# Nanobody mutants against a Paraburkholderia blue copper domain

Glu63 is the residue to find first on this target. It sits in a loop with Asp64 beside it and Glu29 and Glu53 close by, so this side of the site is strongly acidic. Next to it lies a greasier surface built from strands, including Phe17, Phe30, Val62, Ala73 and Leu75. The target is a blue (type 1) copper domain-containing protein from Paraburkholderia, and the binder is a nanobody.

Every structure here was computed, and so was every change in binding: each outcome reflects how a structure prediction model scored that mutant's interface, and nothing was measured. Each mutant was compared with the baseline, meaning the best design up to that point. Residues are numbered sequentially along each chain, not by an antibody scheme.

Target sequence: MSLTLVPSTIPAGPVEFTITNESRALKHEFMILPWSSASTALPYDQKAQQVNEARLGDLQGVEDLNPRETVTARLVLKPGRYIAFCNEPGHYRDAMRATLVVNAVK

Starting nanobody, the first baseline: QVQLVESGGGSVQAGGSLRLSCAASGSISSLYTVGWFRQAPGKEREGVAALRIGRGRTYYANSVKGRFTVSLDNAKNTVYLQMNSLKPEDTALYYCAANDEFRGFYRDEEYFKYWGQGTQVTVSA

Backbone model:
């Protein structure tokens, strides 16, 4: 199970995400937030088997991506590091996460 | 067509609280997301909070996390924004907005189809 960003480094400003759930059976979601430490894991709720979103600010996302569904979504991104992940139970720990680097535009 | 009407704005001193209301003309359960946006003078409008209808999932800008709470009263067909520990930086025209079809990014205004007229919040030092 994986989440892949192409490209994984982009300039700041308007960004269009084309988000595809390539699974034939599993529902996914695309959650994204600024997260300045690439080495620090998101706060995790062991009982729920999910990232603890109550501890997060600036979280955004697209929920309920059905098997094989593609959604286009646009967002304006400020410079910084972001983490993207799926928060269906168990998926974050099963490698459904990726880092996005957003560079300042001069 | 859904019409949204905000109320509850006003003037308060820093540290105070206000509760904004967003009353919907149609069934609020038919909406996908209800969000709150604000625009301070000379600034771009920004999304501050959103509520995913049905699921009850909530989203907050980092600047308001822990101070603002969005909630739904289905019986009153109304979404609330409880604003605590208000700061002068929270001074803005606050808008309620909603969408009924799309699962886009919850704080980006382009995904919101229906908009209220806005209610002014003023926080004095």
């Amino acid at each position: 199970m994986s989440l892949t960003l192409v490209p994984s480094t982009i300039p700041a400003g308007p960004v269009e995400f084309t988000i595809t759930n390539e699974s034939r059976a599993l529902k996914h979601e695309f959650m994204i937030l600024p997260w300045s430490s690439a080495s620090t894991a998101l706060p995790y709720d062991q009982k729920a088997q999910q990232v603890n979103e109550a501890r997060l600010g600036d979280l955004q996302g697209v929920e309920d991506l059905n098997p094989r569904e593609t959604v286009t979504a646009r967002l304006v991104l400020k410079p910084g590091r972001y983490i993207a992940f799926c928060n269906e139970p168990g998926h974050y720990r099963d490698a459904m996460r990726a880092t996005l680097v957003v560079n300042a535009v001069k | 067509q859904v019409q949204l009407v905000e109320s509850g704005g006003g003037s308060v001193q820093a540290g105070g609280s206000l509760r904004l209301s967003c009353a919907a003309s149609g069934s609020i359960s038919s909406l996908y997301t209800v969000g709150w946006f604000r625009q301070a003078p000379g600034k771009e409008r920004e999304g501050v909070a959103a509520l995913r209808i049905g699921r009850g999932r909530t989203y907050y800008a980092n600047s308001v996390k822990g101070r603002f709470t969005v909630s739904l009263d289905n019986a009153k067909n109304t979404v609330y924004l409880q604003m605590n520990s208000l700061k002068p930086e929270d001074t803005a025209l606050y808008y309620c907005a909603a969408n009924d079809e799309f699962r886009g990014f919850y704080r980006d205004e382009e995904y919101f189809k229906y908009w209220g007229q806005g209610t002014q919040v003023t926080v004095s030092a």

## 1. F102L + Y106G

This mutant, with two changes in CDR3, was predicted to bind much more weakly, so the baseline stayed as it was. Binder Phe102 had packed against target Val71, and Leu102 made no lasting contact. Binder Tyr106 had packed against Glu63 and hydrogen-bonded to it, whereas Gly106 only came near Leu59. Arg55 of the binder also lost its salt bridge with Glu63. The contacts don't show which change did the harm.

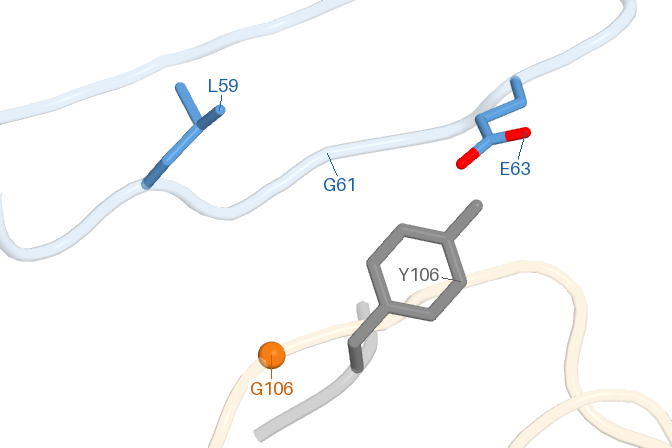
Close-up of Y106G, with the old side chain in gray, the new one in orange and target residues Leu59, Gly61 and Glu63 in blue. Each close-up shows one of several predicted models, with close polar atoms joined by dashes; a bond that most other predictions lack is treated as absent in the text.

## 2. R103Y + G104Y

Predicted binding was weaker with this CDR3 pair, and the baseline was kept. Binder Arg103 had formed a salt bridge with target Glu69, and its side chain had hydrogen-bonded to the backbone of Asp64. Tyr103 came only loosely near Thr72 and Ala73, and Tyr104 did little more than Gly104 had. Tyrosine carries no charge, so the lost salt bridge probably contributed.

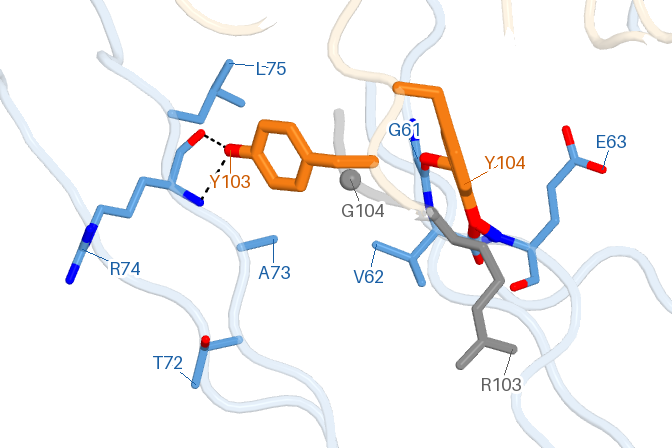
Close-up of R103Y and G104Y near target residues Gly61, Val62, Glu63, Thr72, Ala73, Arg74 and Leu75.

## 3. R107L + Y111D

Much weaker binding was predicted for this mutant, which left the baseline unchanged. In CDR3, binder Arg107 had made a salt bridge with target Asp58. Leu107 lost that but kept the packing on Gln60 and the hydrogen bond from its own backbone to Gln60. The side chain of Tyr111 had hydrogen-bonded to the backbone of Arg74, and Asp111 was merely nearby. With both changes made together, the loss can't be assigned to either.

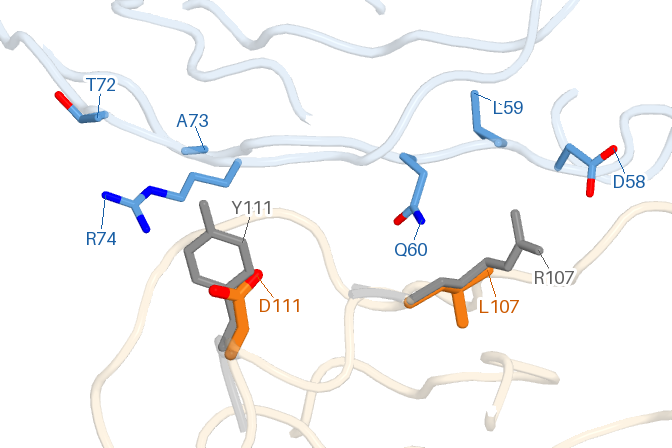
Close-up of R107L and Y111D near target residues Asp58, Leu59, Gln60, Thr72, Ala73 and Arg74.

## 4. F105E + E110W

The model predicted much weaker binding here, and the baseline stood. Binder Phe105, in CDR3, had packed on Phe17, Phe30, Gln60, Gly61, Val62, Ala73, Arg74 and Leu75 of the target, while Glu110 had formed a salt bridge with Arg74. Neither new side chain could be placed reliably. A charged glutamate is probably a poor substitute for an aromatic ring on such a greasy surface, though E110W may have added to the loss.

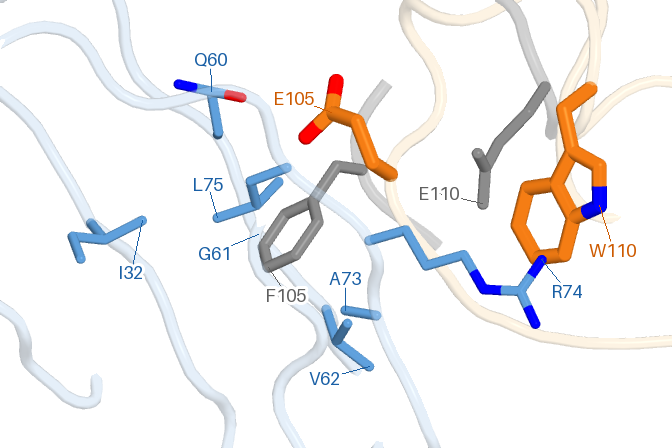
Close-up of F105E and E110W near target residues Ile32, Gln60, Gly61, Val62, Ala73, Arg74 and Leu75.

## 5. R55K + D108Q

This mutant was predicted to bind more tightly, and both changes were carried into the baseline. Binder Arg55, in CDR2, had made salt bridges with Glu29, Glu63, Asp64 and Glu88. Lys55 kept those with Glu63 and Asp64, despite lying close to the target's own Lys27. In CDR3, Asp108 had made only loose contacts, while Gln108 packed on Leu75. An uncharged side chain may suit Leu75 better, but the two changes were not separated.

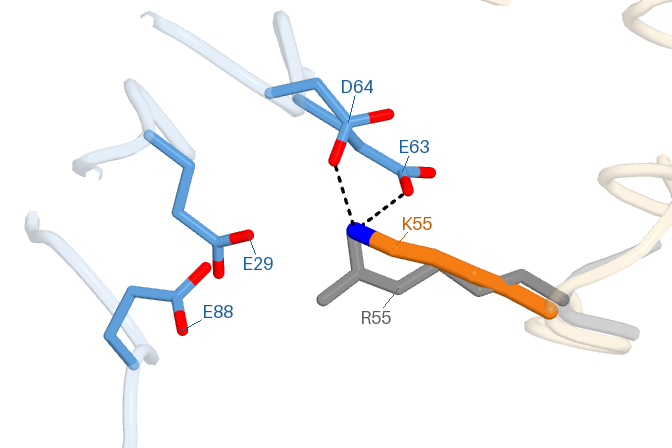
Close-up of R55K near target residues Glu29, Glu63, Asp64 and Glu88.

## 6. Y32F + E110L

Binding was predicted to be weaker, so neither change was kept. Binder Tyr32, in CDR1, had been near Glu63 and Asp64 without a firm contact, and Phe32 had no steady contact at all. In CDR3, Glu110 had formed a salt bridge with target Arg74, which Leu110 only approached. Leucine has no charge to pair with arginine, a likely part of the loss.

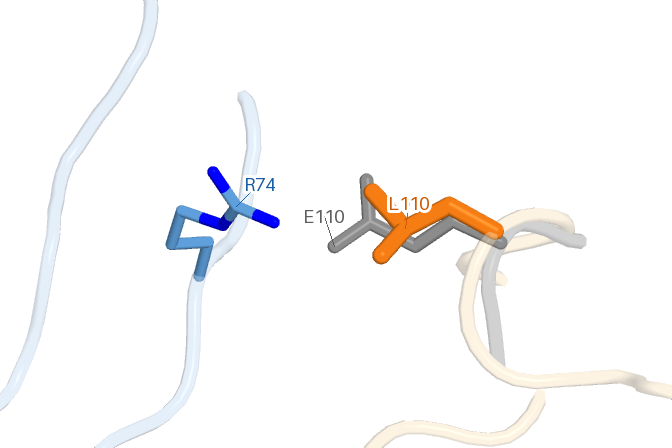
Close-up of E110L near target residue Arg74.

## 7. F102N + Y106P

Tighter binding was predicted for this CDR3 pair, and the baseline took on both changes. Phe102 had no steady contact in this baseline, but the side chain of Asn102 hydrogen-bonded to the backbone of target Glu63. Pro106 gave up Tyr106's packing and hydrogen bond with Glu63, and sat loosely near Gln60 and Gly61. Nearby, the side chain of binder Arg107 gained hydrogen bonds to the backbone of Asp58 and Leu59, while Arg103 lost its salt bridge with Glu69. Asparagine's polar side chain may have helped, but the pair was tested only together.

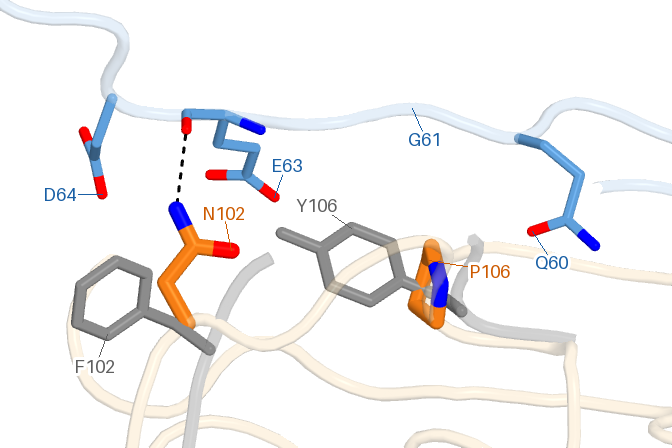
Close-up of Y106P and F102N near target residues Gln60, Gly61, Glu63 and Asp64.

## 8. F105R

This single change was predicted to weaken binding greatly, and it was dropped. Phe105 had packed across the greasy surface from Phe17 and Phe30 to Leu75. Arg105 instead made a side-chain hydrogen bond to the backbone of target Thr72. Binder Tyr59 and Arg107 also lost their packing on Gln60. A charged side chain evidently could not stand in for the aromatic ring, most likely because the surroundings are largely nonpolar.

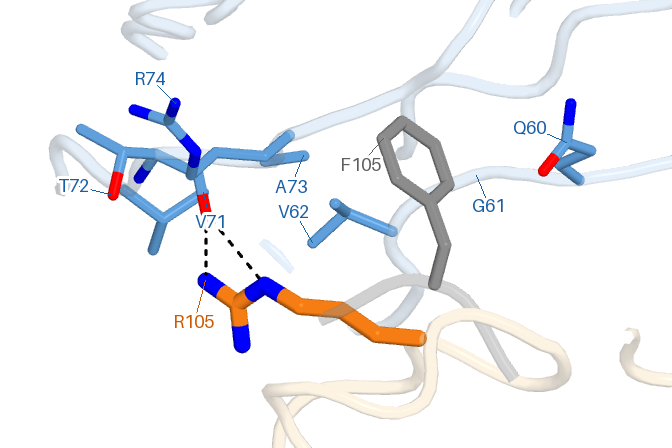
Close-up of F105R near target residues Gln60, Gly61, Val62, Val71, Thr72, Ala73 and Arg74.

## 9. R107L

Predicted binding was essentially unchanged, and the baseline kept its arginine. Leu107 lost the side-chain hydrogen bonds to the backbone of Asp58 and Leu59, yet it still packed on target Gln60 and still bonded to it through its own backbone. Binder Arg103 regained a salt bridge with Glu69, while Asn102 and Tyr111 each lost a hydrogen bond. The contacts that survived at Gln60 may explain why so little changed.

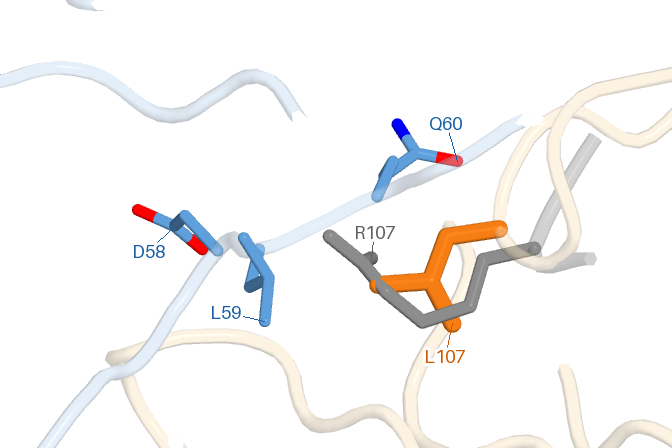
Close-up of R107L near target residues Asp58, Leu59 and Gln60.

## 10. R57L + F105V

A large drop in binding was predicted, and the baseline was not altered. Binder Arg57, in CDR2, had made salt bridges with target Glu29, Glu53 and Glu63 and packed on Met31. Phe105 had filled the greasy surface. Neither replacement could be positioned with confidence. Leucine cannot offer a positive charge to three acids, and valine is smaller than phenylalanine and has no ring, so either change could have been costly.

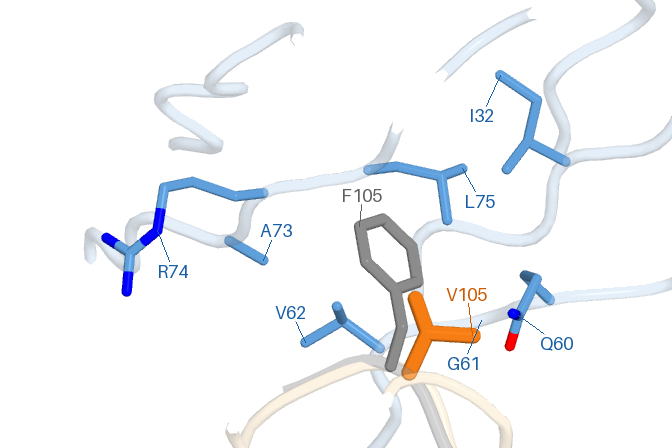
Close-up of F105V, laid onto the earlier design's pose, near target residues Ile32, Gln60, Gly61, Val62, Ala73, Arg74 and Leu75.

## 11. Y32K + P106S

This mutant was predicted to bind much more weakly and was set aside. In this baseline, binder Tyr32 had hydrogen-bonded to target Asp64, but Lys32 found no steady partner, even with acids around it. Ser106 packed on Gln60, which Pro106 had only approached. The nanobody as a whole also shifted on the target, and Tyr59 lost its packing on Met31 and Gln60. With so much moving at once, the contacts don't single out a cause.

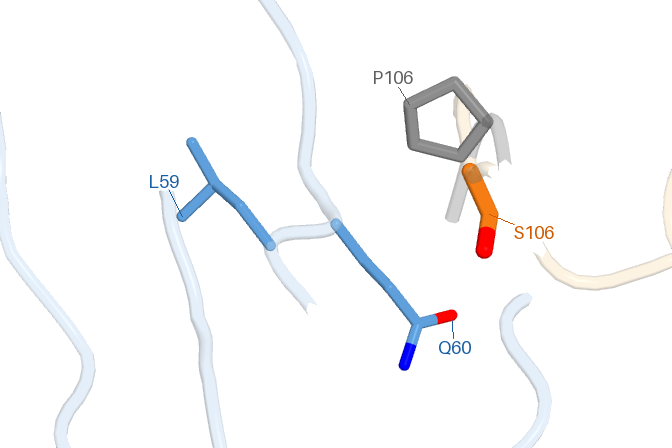
Close-up of P106S, with the old binder laid onto the new pose, near target residues Leu59 and Gln60.

## 12. K113D

No real difference in binding was predicted, and the baseline was retained. Neither Lys113 nor Asp113, near the end of CDR3, had a steady contact with the target. The only gain was packing of binder Phe105 on Ile32. Distance from the target probably explains why even a reversal of charge mattered so little.

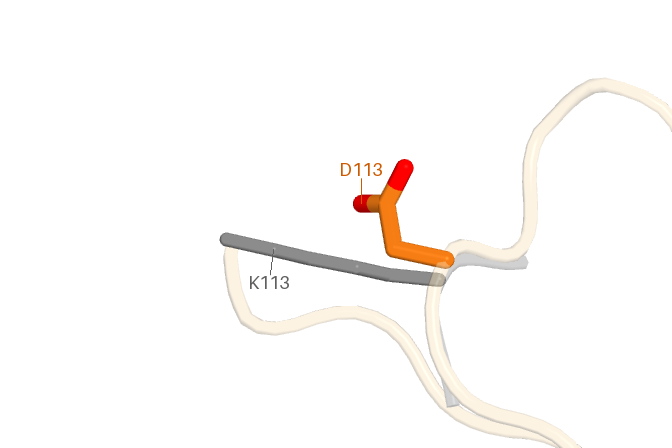
Close-up of K113D, where no target residue is close enough to be drawn.

## 13. N102F + R107T

The prediction was weaker binding, and the baseline did not change. Phe102 lost the hydrogen bond that Asn102's side chain had made to the backbone of target Glu63. Thr107 still packed on Gln60 and hydrogen-bonded to it, but lost Arg107's contacts with Asp58 and Leu59. Phenylalanine's nonpolar side chain cannot replace asparagine's hydrogen bond, which may account for part of the loss.

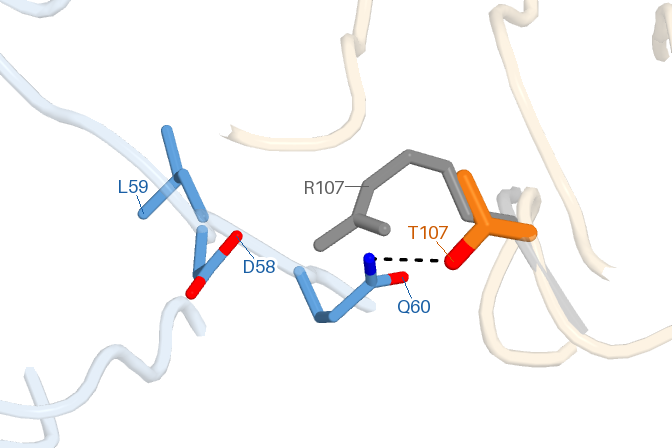
Close-up of R107T near target residues Asp58, Leu59 and Gln60.

## 14. R57S + P106H

Binding was predicted to be much weaker, and both changes were discarded. Arg57 of the binder had bridged Glu29, Glu53 and Glu63, whereas Ser57 managed only a hydrogen bond to Glu63. His106 gained a backbone-to-backbone hydrogen bond with target Gly61. Serine is short and uncharged, so it probably left the acids poorly matched, but P106H could also have played a part.

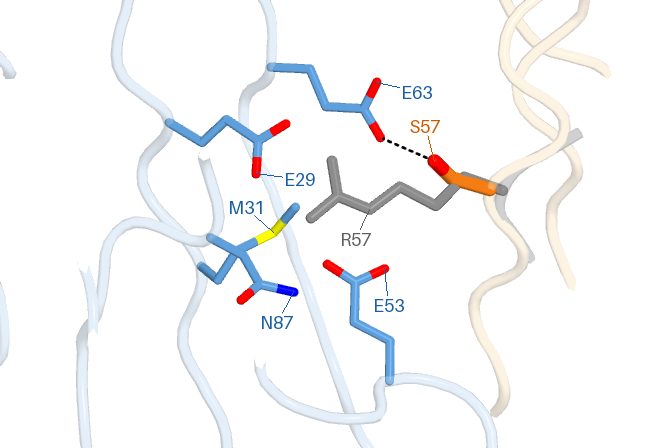
Close-up of R57S near target residues Glu29, Met31, Glu53, Glu63 and Asn87.

## 15. F105Y

Despite the close similarity of the two side chains, this mutant was predicted to bind much more weakly, and phenylalanine stayed in the baseline. Tyr105 still packed on Gly61, Val62, Ala73 and Leu75, but lost Phe17, Phe30, Gln60 and Arg74. Binder Glu110 also lost its salt bridge with Arg74. Tyrosine keeps the ring and adds a polar hydroxyl, which probably fits badly against this greasy surface.

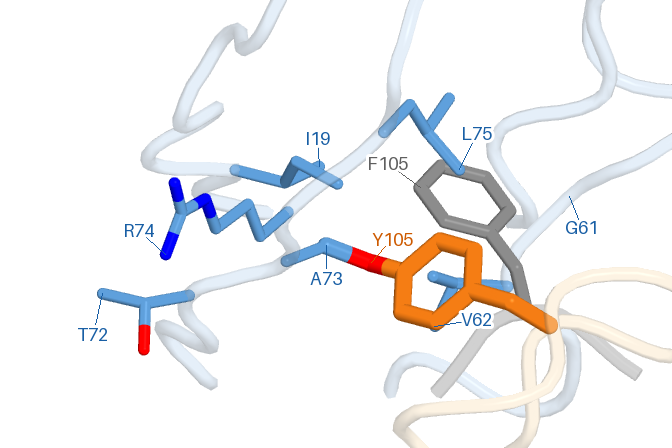
Close-up of F105Y near target residues Ile19, Gly61, Val62, Thr72, Ala73, Arg74 and Leu75.

## 16. R57S

On its own, this change was predicted to weaken binding greatly, and the baseline kept Arg57. Ser57 could not be placed with confidence, so its new contacts are unknown. What was given up is clear: salt bridges with target Glu29, Glu53 and Glu63, and packing on Met31. The loss of positive charge among these acids is the likeliest reason, and no second change was present to share the blame.

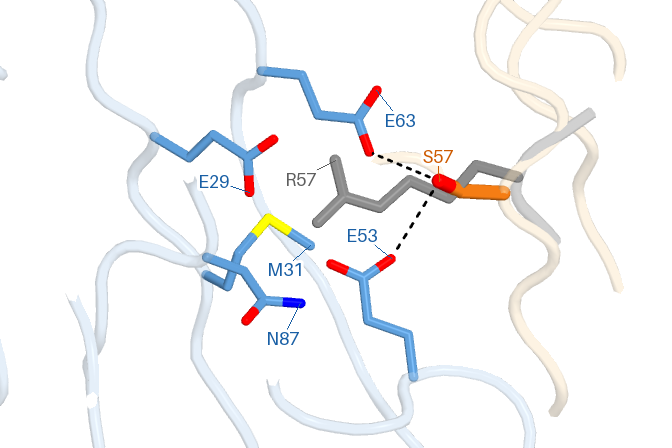
Close-up of R57S near target residues Glu29, Met31, Glu53, Glu63 and Asn87.

## 17. I53T

The model predicted tighter binding, and Thr53 joined the baseline. Neither Ile53 nor Thr53, in CDR2, touched the target steadily. Around them, binder Arg52 gained a side-chain hydrogen bond to the backbone of Gly61 and Tyr59 packed on Gly61, but Arg52 lost its salt bridge with Asp64, Lys55 lost one with Glu63, and Asn102 lost its hydrogen bond. This mix of gains and losses doesn't explain the improvement.

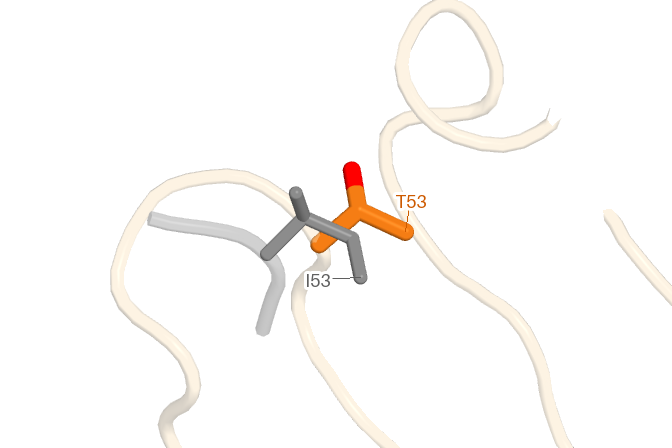
Close-up of I53T, where no target residue is close enough to be drawn.

## 18. K55S + F105Y

Much weaker binding was predicted, and the baseline held. Lys55 had formed a salt bridge with target Asp64, and Phe105 had packed on the greasy surface. Neither new side chain could be placed reliably. F105Y had already been very costly alone in an earlier baseline, so it could account for much of this loss, while the effect of K55S remains unknown.

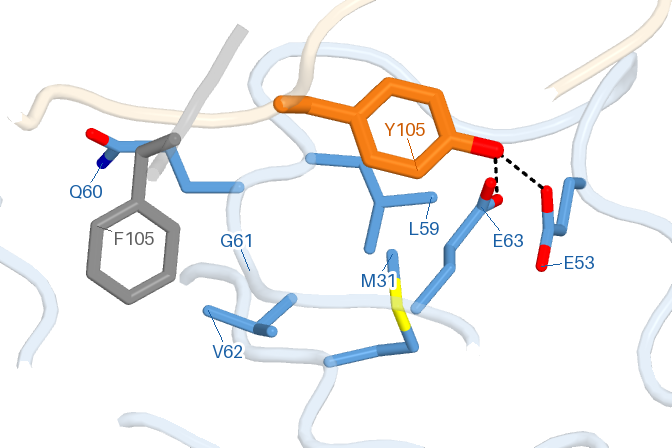
Close-up of F105Y near target residues Met31, Glu53, Leu59, Gln60, Gly61, Val62 and Glu63.

## The final design

The overall best was the baseline reached with I53T. It carried R55K, D108Q, F102N, Y106P and I53T, and was predicted to bind much more tightly than the starting nanobody.

Final nanobody sequence: QVQLVESGGGSVQAGGSLRLSCAASGSISSLYTVGWFRQAPGKEREGVAALRTGKGRTYYANSVKGRFTVSLDNAKNTVYLQMNSLKPEDTALYYCAANDENRGFPRQEEYFKYWGQGTQVTVSA

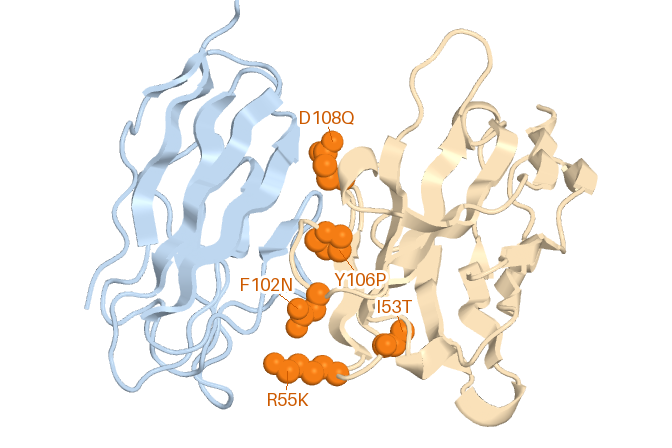
The whole final complex, with the target in pale blue, the binder in pale orange and the side chains that differ from the start as orange spheres.

## What this target wants from a binder

The predictions favor two anchors. Position 105 needs phenylalanine against the greasy surface from Phe17 and Phe30 to Leu75: arginine and tyrosine were each very costly alone, and glutamate and valine were part of pairs that failed badly. Position 57 needs arginine facing Glu29, Glu53 and Glu63, since serine alone was very costly and leucine fared no better in a pair.

Other preferences are less certain because changes came together. A positive charge at 103, near Asp64 and Glu69, and a negative one at 110, facing Arg74, both look worth keeping. Lysine at 55 with glutamine at 108, and asparagine at 102 with proline at 106, were favorable as pairs. Threonine at 53 helped alone, for reasons the contacts don't reveal.

Position 107 tolerated leucine in the one mutant that tested it alone, and 113 tolerated a reversed charge. Binder Arg52, Tyr59, Tyr60, Asn62 and Lys65 also touched the target but were never varied, so their importance is untested. Above all, the predictions advise against putting charge or extra polarity at 105, or removing the positive charge at 57.